Computed sequence variants of an antibody Fv directed at a Streptomyces peptidase inhibitor family I36 protein

Target, peptidase inhibitor family I36 protein (Streptomyces): MTSIKIRTFAVALATIGATTLTASSAQAAQQGYDCDTGYVCFYSGPNGTGTRCAWLVDDPDWQGGNIQCNAFSVPRSIYNMGVAGYPDHIAYYQETDYVNRKGCTAPGQYGNLAGTYSIRSHKWHRSC
Starting antibody, VH and VL, each chain numbered sequentially: VH: EVQLQQSGAELVKPGASVKLSCTASGFTITNAEMHWVKQRPEQGLEWIGRIFPRSGFTKYDPKFQGKATITADTSSNSAYLQLSSLTSEDTAVYYCSREPRSEFLAYWGQGTLVTVSA VL: DIQMTQSPSSLSASLGGKVTITCKASQDIDGFLAWYQHKPGKGPRLLIHYADLLAPGIPSRFSGSGSGRDYSFSISNLEPEDIATYYCLQHDSGSTFGGGTKLEIK

In silico complex, binder last:
């Protein structure tokens, strides 16, 4: 266990191409977001609605194999439930193998994405 | 407890192929990237490649393209390294390793010695 | 194709002393750099990841630093169990190990 203590959320603002918020998990749940601790979740609809895809790890190709997100290429919202510690930021990319970064979220961030681009990969990072 | 159990030592002839296994316990390989690393006695460690078992996506060091094939079987919770057209340069210990979440190669198997001898 | 140049290739040092090992990448690797300890008959052991973060269970006498292309690793208060070969690994694009540093203790 890293030395993570119970803390008031430290808000790390990241530049994202859509409206996102950093708030408590209770506030995200009231807004309709559902994402398990430790995961990043992307949603096909705004405000945490639609089909949810959740990852604990990196994914170099969302369309590879039998993963459910291969039918859902333009996410409309995101919730980063990464726990404090490294890595806990999520970068997401338009192409496979982490090419053409479109945005990045800090742990605790949730909100709508622009809906104007497809995402093909994501990777956990130390920071944005 | 996380463990990676590798298959036993191999003695093989030049020109043959060999397939090494790495079976995981304490985690499911669909929640990891699985890596293979070569260690020759005097050349240190060389990264061969990786597989992302959830999707089957692979990436290889260019030196091992055509030589190595990495696969996974999620039903047996195992990753595999196949080496083809064996030569004396392929004599080495081969390690499998788990990367749980961009935490680098954090967990390692015990290694498998492959000896290529006429 | 990222190359890693690790120096020195071997070291000899006294118990209780300090050693420093360096790695230089052929391009900026954005801190995606780890350090491993390798002893015969065992798998490598992750010591440091993200250039400067101790892996779980690793004593604080191990440390790392650096950014861009230039990275350093140090062991202070050397103990007999530190006899090993040490490797850096870049993990920005694929992975590439450095050539290794064999540490002996006098």
């Amino acid at each position: 266990m890293t030395s993570i203590k119970i803390r008031t959320f430290a808000v790390a603002l990241a530049t994202i191409g859509a409206t996102t918020l950093t708030a408590s998990s209770a506030q995200a749940a009231q807004q309709g977001y559902d994402c398990d601790t430790g995961y990043v979740c992307f949603y096909s609809g705004p405000n945490g609605t639609g089909t949810r895809c959740a990852w604990l790890v990196d994914d170099p190709d969302w369309q590879g194999g039998n993963i459910q997100c291969n039918a859902f290429s333009v996410p409309r919202s995101i919730y980063n439930m990464g726990v404090a510690g490294y890595p806990d930021h999520i970068a997401y990319y338009q192409e496979t193998d982490y090419v053409n970064r479109k945005g990045c979220t800090a742990p605790g961030q949730y909100g709508n994405l622009a809906g104007t681009y497809s995402i093909r990969s994501h990777k956990w990072h130390r920071s944005c | 407890e996380v463990q990676l159990q590798q298959s036993g030592a191999e003695l093989v002839k030049p020109g043959a192929s060999v397939k090494l296994s790495c079976t995981a316990s304490g985690f499911t390989i669909t929640n990891a990237e699985m890596h293979w690393v070569k260690q020759r006695p005097e050349q240190g460690l060389e990264w061969i490649g990786r597989i992302f078992p959830r999707s089957g996506f692979t990436k290889y060091d260019p030196k091992f393209q055509g030589k190595a094939t990495i696969t996974a079987d999620t039903s047996s919770n195992s990753a595999y390294l196949q080496l083809s057209s064996l030569t004396s340069e392929d004599t080495a210990v081969y390690y499998c390793s788990r990367e749980p979440r961009s935490e680098f190669l954090a967990y390692w198997g015990q290694g498998t010695l492959v000896t290529v001898s006429a | 194709d990222i190359q890693m140049t690790q120096s020195p290739s071997s070291l000899s040092a006294s118990l209780g002393g300090k050693v420093t090992i360096t790695c230089k990448a052929s391009q900026d690797i954005d801190g995606f750099l780890a350090w491993y300890q390798h002893k015969p008959g065992k798998g490598p052991r992750l010591l440091i990841h993200y250039a400067d973060l101790l892996a779980p269970g690793i004593p604080s006498r191990f440390s790392g630093s650096g950014s861009g292309r230039d990275y350093s690793f140090s062991i202070s208060n050397l103990e007999p169990e530190d006899i090993a070969t040490y490797y850096c690994l870049q993990h920005d694009s694929g992975s590439t190990f450095g050539g290794g540093t064999k540490l002996e203790i006098k």

The structures and binding outcomes described here were all computed, not measured, and experiments could show something different.

The first variant was compared with the starting design, which served as the reference. It combined heavy-chain S55→I (CDR-H2), heavy-chain R101→S (CDR-H3) and light-chain F32→Y (CDR-L1). In the reference, S55 packed on target G64 and F32 on target H125. R101 packed on target V57 and W124, and its side chain hydrogen-bonded to the backbone of G38 and P87. Predicted affinity fell by a large margin, and the reference was kept. The model gave no reliable placement for the variant, so its new contacts are unknown. Serine is probably too short to replace the reach and charge of R101, though the three edits were not separated.

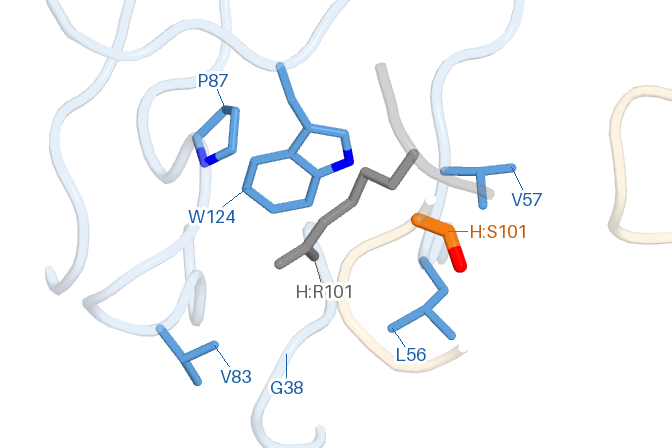
Close-up of heavy-chain R101→S near target G38, V57, P87 and W124, with the old side chain in gray, the new one in orange and target residues in blue. Throughout, dashed lines are the polar contacts of just the one model drawn; the discussion ignores those that don't recur across predictions.

The next variant changed three light-chain residues: F32→V in CDR-L1, and D52→S and L53→A in CDR-L2. F32 had packed on target H125, D52 had formed a salt bridge with target R126, and L53 had rested against target Y86 and R126. The variant ranked lower than the reference, which stayed in place. Its pose was too uncertain to show what replaced those contacts. One plausible cause is that serine carries no charge to pair with R126.

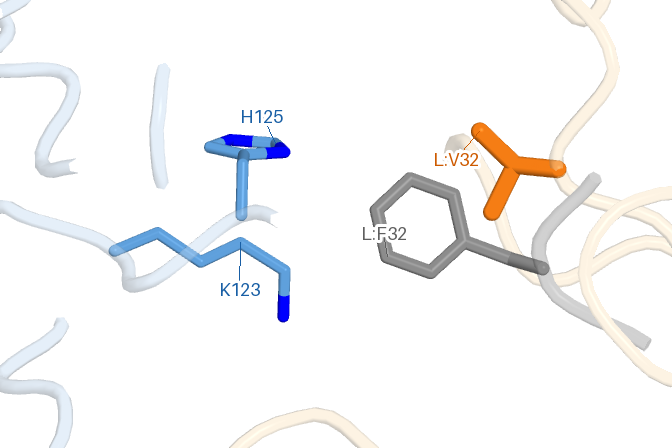
Close-up of light-chain F32→V beside target K123 and H125.

Heavy-chain S55→H and S102→G were then combined with light-chain Y50→D. S55 had packed on target G64. S102, in CDR-H3, had hydrogen-bonded to target D58 and to the backbone of target W124, which it also packed against. Y50, in CDR-L2, had packed on target P87 and R126, and its own backbone had hydrogen-bonded to R126. Computed binding went down sharply, and none of the edits was carried forward. No trustworthy interface was predicted. Aspartate lacks the broad aromatic surface of Y50, which may have contributed.

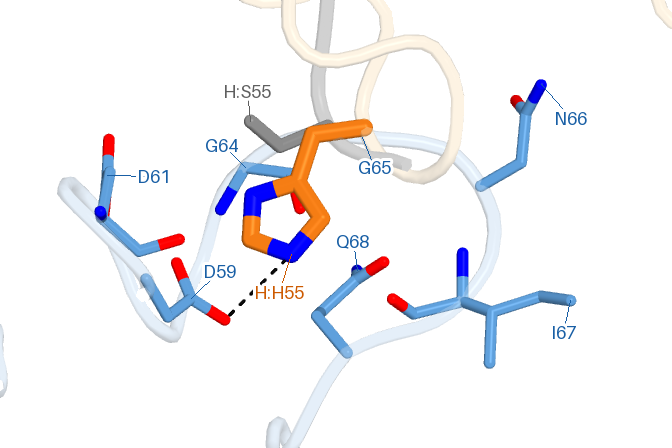
Close-up of heavy-chain S55→H near target D59, D61, G64 and I67.

Another variant carried three heavy-chain edits: F52→M and S55→T in CDR-H2, and S102→N in CDR-H3. F52 had lain across target V57, D58, D59 and P60. S55 had touched G64, and S102 had engaged D58 and W124 as described above. Predicted affinity decreased, so the reference did not change. The new contacts could not be read with confidence. Methionine is flexible and has no ring, so it may have covered the surface under F52 less well, but the other two edits could equally have mattered.

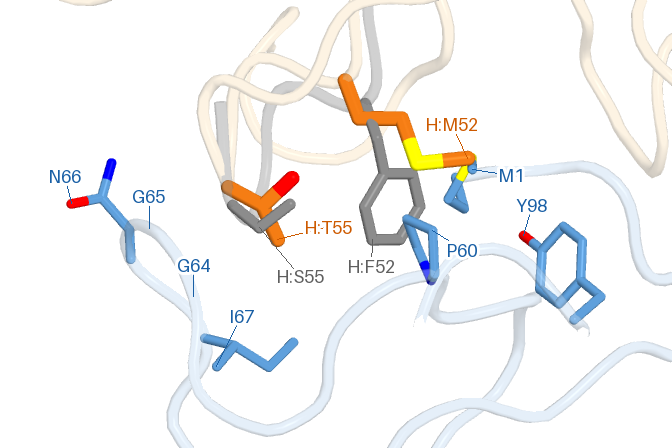
Close-up of heavy-chain F52→M and S55→T near target P60, G64, G65 and Y98.

Heavy-chain F52→Y and S55→D were next tried with light-chain F32→L. The residues replaced were the same F52 on target V57 to P60, S55 on G64, and F32 on H125. The variant ranked much lower, and the reference stood. Its placement was again unresolved. Tyrosine keeps an aromatic ring, so ring loss at position 52 cannot be the explanation here. The new acid at position 55, close to an acidic stretch of the target, is a possible one.

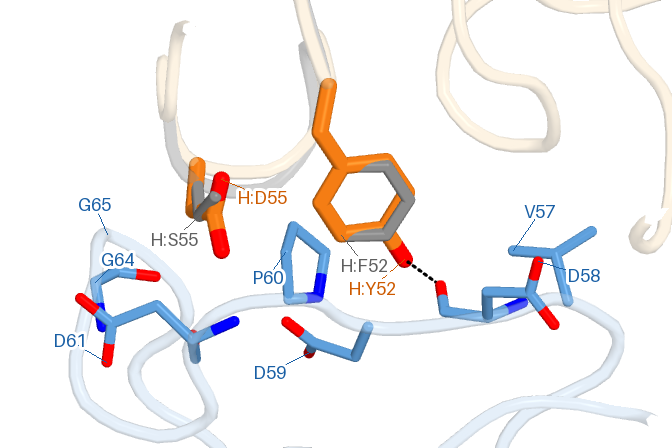
Close-up of heavy-chain F52→Y and S55→D near target D58, D59, P60, D61 and G64.

In the following variant, heavy-chain F52→R and E99→H accompanied light-chain Y50→H. F52 had packed on target V57 to P60. E99, in CDR-H3, had sat close to target D58, a pairing of like charges. Y50 had covered target P87 and R126. Computed binding dropped by a large amount, and the edits were discarded. The model could not settle the new interface. On charge alone, arginine near the target's acids and the removal of E99 might have been expected to help, so the earlier contacts do not explain the result.

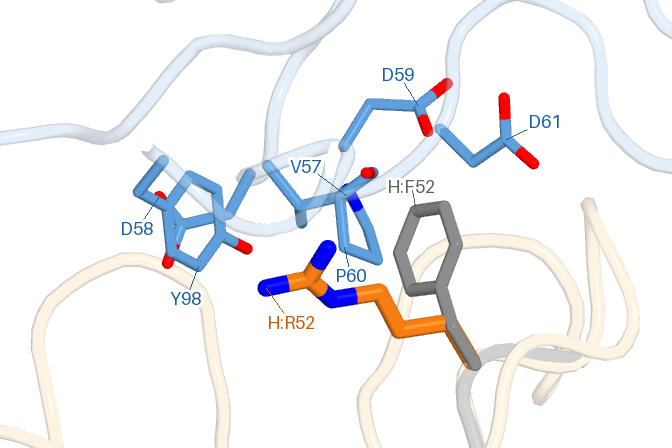
Close-up of heavy-chain F52→R, laid onto the earlier design's pose, near target D58, D59, P60 and D61.

Three CDR-H2 edits came together next: heavy-chain F52→E, R54→I and F57→L. F52 had covered target V57 to P60, R54 had packed on I67, and F57 had packed on P60, D61 and D97. Predicted affinity fell steeply, leaving the reference unchanged. No dependable contacts were available for the variant. Glutamate at position 52 would probably have met repulsion from D58 and D59, although the other edits may also have contributed.

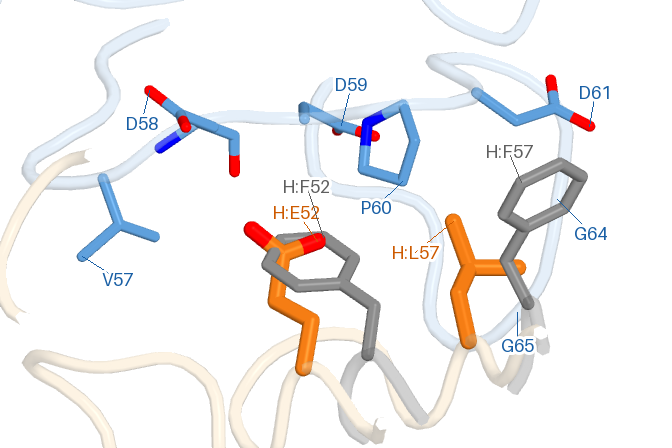
Close-up of heavy-chain F52→E and F57→L near target D58, D59, P60 and D61.

Heavy-chain S55→L and R101→I were paired with light-chain L53→I. S55 had touched target G64, R101 had reached V57, W124 and the backbone of G38 and P87, and L53 had packed on Y86 and R126. The variant ranked far below the reference and was dropped. Its binding pose was not predicted with confidence. Isoleucine cannot form the side-chain hydrogen bonds that R101 made, which is a likely part of the loss.

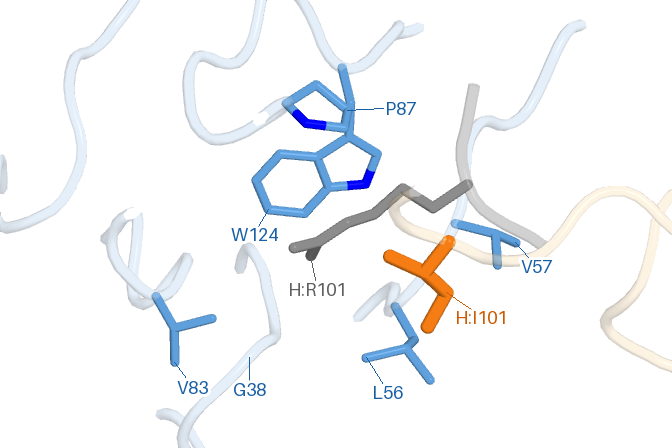
Close-up of heavy-chain R101→I, laid onto the earlier design's pose, near target G38, V57, P87 and W124.

A further variant changed heavy-chain F57→Y in CDR-H2 together with S102→D and E103→P in CDR-H3. F57 had packed on target P60, D61 and D97, S102 had engaged D58 and W124, and E103 had only grazed Y86 and P87. Predicted affinity rose, and all three edits were carried into a new reference. Y57 kept the contacts of F57. D102 now packed on Y86 instead of engaging D58 and W124, and P103 had no lasting contact with the target. These contacts do not by themselves account for the gain, nor do they show which edit produced it.

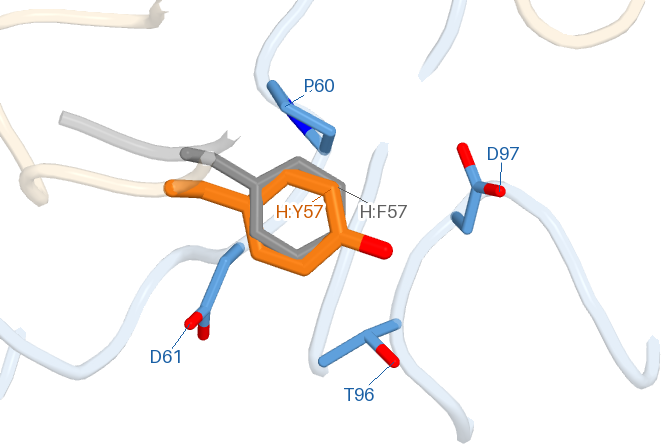
Close-up of heavy-chain F57→Y near target P60, D61 and D97.

To this updated reference were added heavy-chain E33→F (CDR-H1), heavy-chain F52→H (CDR-H2) and light-chain G31→L (CDR-L1). E33 had made only slight contact with target P60 and Y98, F52 had packed on D59 and P60, and G31 had made no steady contact. Computed binding went up by a large margin, and the variant became the reference. F33 packed on V57, D58 and P60. H52 still packed on D59 and P60, and its side chain hydrogen-bonded to the backbone of D58. L31 packed on R126. Elsewhere, heavy-chain N31 gained contact with L56, R54 with W55, and R101 with the backbone of G82. The heavy-chain R50 salt bridge with D97 and a light-chain H91 backbone hydrogen bond to K123 were lost. Replacing an acid with an aromatic residue beside the target's acidic stretch probably helped, but the edits were not tested singly.

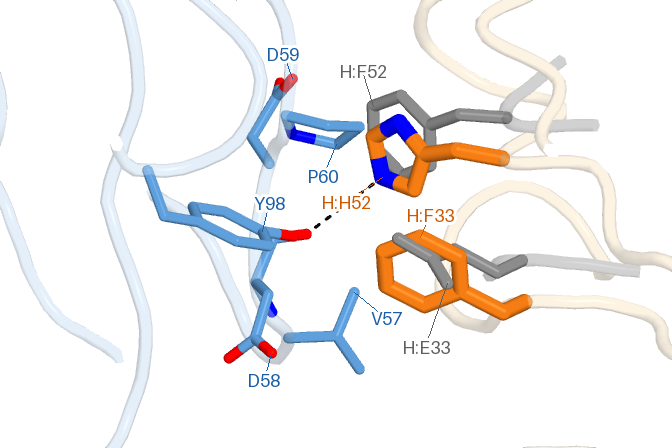
Close-up of heavy-chain E33→F and F52→H near target V57, D58, D59 and P60.

Heavy-chain M34→I, P100→T and A106→G were then introduced. M34 and A106 had no steady target contact, and P100 only brushed V57. The variant ranked lower, and the reference was retained. The three new residues behaved like the old ones at the interface. R50 regained its salt bridge with D97, while R101 lost its hydrogen bond to the backbone of G82 and D102 lost its own to the backbone of Y86. The fall may reflect those two CDR-H3 losses.

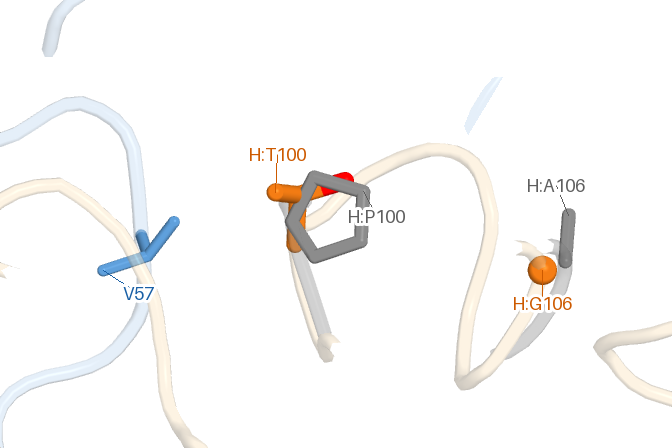
Close-up of heavy-chain P100→T and A106→G, with target V57.

Heavy-chain D102→I was combined with light-chain D52→Y and D92→N. D102 had packed on target Y86 and hydrogen-bonded to its backbone. D52 had formed a salt bridge with R126. D92, in CDR-L3, had formed one with K123, along with a backbone hydrogen bond. Predicted affinity decreased greatly, and the edits were rejected. I102 barely reached Y86, Y52 made no steady contact, and N92 only skimmed K123. R101 also lost its contacts with G82 and G85. Removing two negative charges that faced basic target residues is a likely contributor.

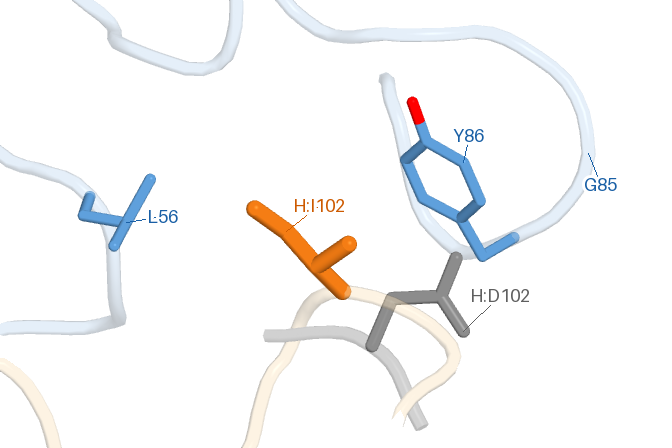
Close-up of heavy-chain D102→I near target L56, G85 and Y86.

Heavy-chain S55→N and Y57→V were next joined by light-chain Y50→K. In the current reference, S55 packed on target D61 and G64 and shared a backbone-to-backbone hydrogen bond with G65. Y57 packed on P60, D61 and D97, and Y50 on P87 and R126. Computed binding fell sharply, so the reference remained. No firm pose emerged. Lysine at light-chain position 50 would have placed a positive charge near R126, a plausible source of repulsion.

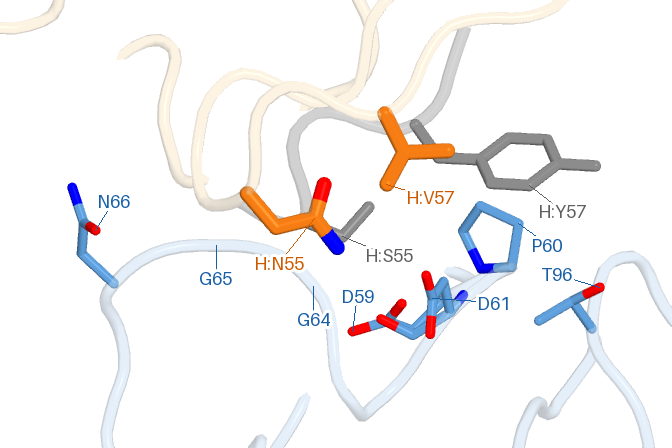
Close-up of heavy-chain S55→N and Y57→V, laid onto the earlier design's pose, near target P60, D61, G64 and G65.

Heavy-chain S55→T, Y57→K and D102→E made up another variant. S55 and Y57 had the contacts just described, and D102 had engaged Y86. The variant ranked far lower, and its edits were not kept. Its contacts could not be established. Lysine might have been attracted to D61 and D97, but it lacks the ring of Y57, and that loss may have outweighed any benefit.

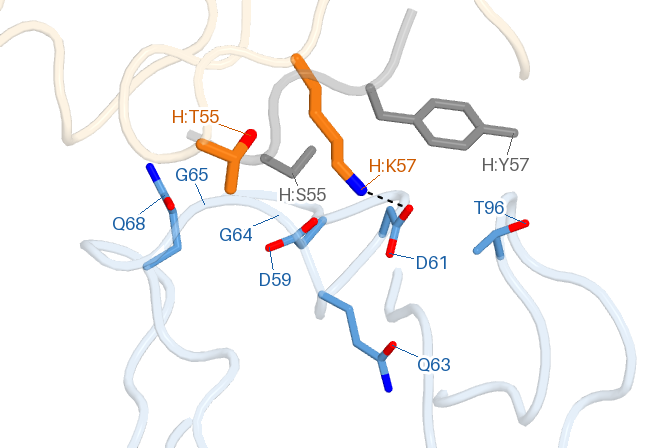
Close-up of heavy-chain S55→T and Y57→K near target D59, D61, G64 and G65.

The best-ranked design was therefore the variant that introduced heavy-chain F33 and H52 and light-chain L31, while retaining heavy-chain Y57, D102 and P103. It was predicted to bind far better than the starting antibody, with a confidently modelled interface.

Final antibody, VH and VL: VH: EVQLQQSGAELVKPGASVKLSCTASGFTITNAFMHWVKQRPEQGLEWIGRIHPRSGYTKYDPKFQGKATITADTSSNSAYLQLSSLTSEDTAVYYCSREPRDPFLAYWGQGTLVTVSA VL: DIQMTQSPSSLSASLGGKVTITCKASQDIDLFLAWYQHKPGKGPRLLIHYADLLAPGIPSRFSGSGSGRDYSFSISNLEPEDIATYYCLQHDSGSTFGGGTKLEIK

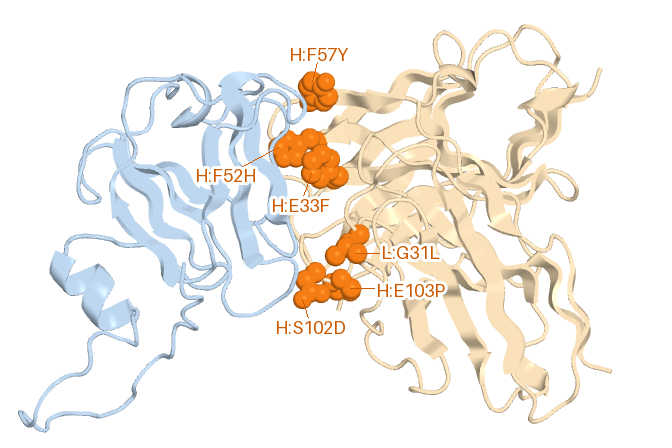
The whole final complex, with the target in pale blue, the binder in pale orange and the side chains that differ from the start as orange spheres.

The predictions favor a binder that fits two differently charged regions of this target. Against the acidic stretch from V57 to D61, they favor an aromatic residue at heavy-chain position 33, histidine at 52 and an aromatic residue at 57. M, Y, R and E at position 52, and L, V and K at 57, all appeared in variants that lost ground. Serine at heavy-chain position 55 is best left alone, since I, H, T, D, L and N all accompanied losses. In CDR-H3, R101 suits the surface around G82, G85, P87 and W124, and D102 suits Y86.

Near the basic residues K123 and R126, the predictions favor light-chain acids at positions 52 and 92, tyrosine at 50, and leucine at 31 and 53. F32, which packs on K123 and H125, is also worth keeping. The changes to avoid are added acids facing D58 to D61, lost acids facing K123 or R126, and a shortened or uncharged residue at R101. Residues without direct contact are not automatically free to change, as the variant with edits at heavy-chain positions 34, 100 and 106 suggests. Because every variant combined three edits, these position-by-position preferences remain tentative.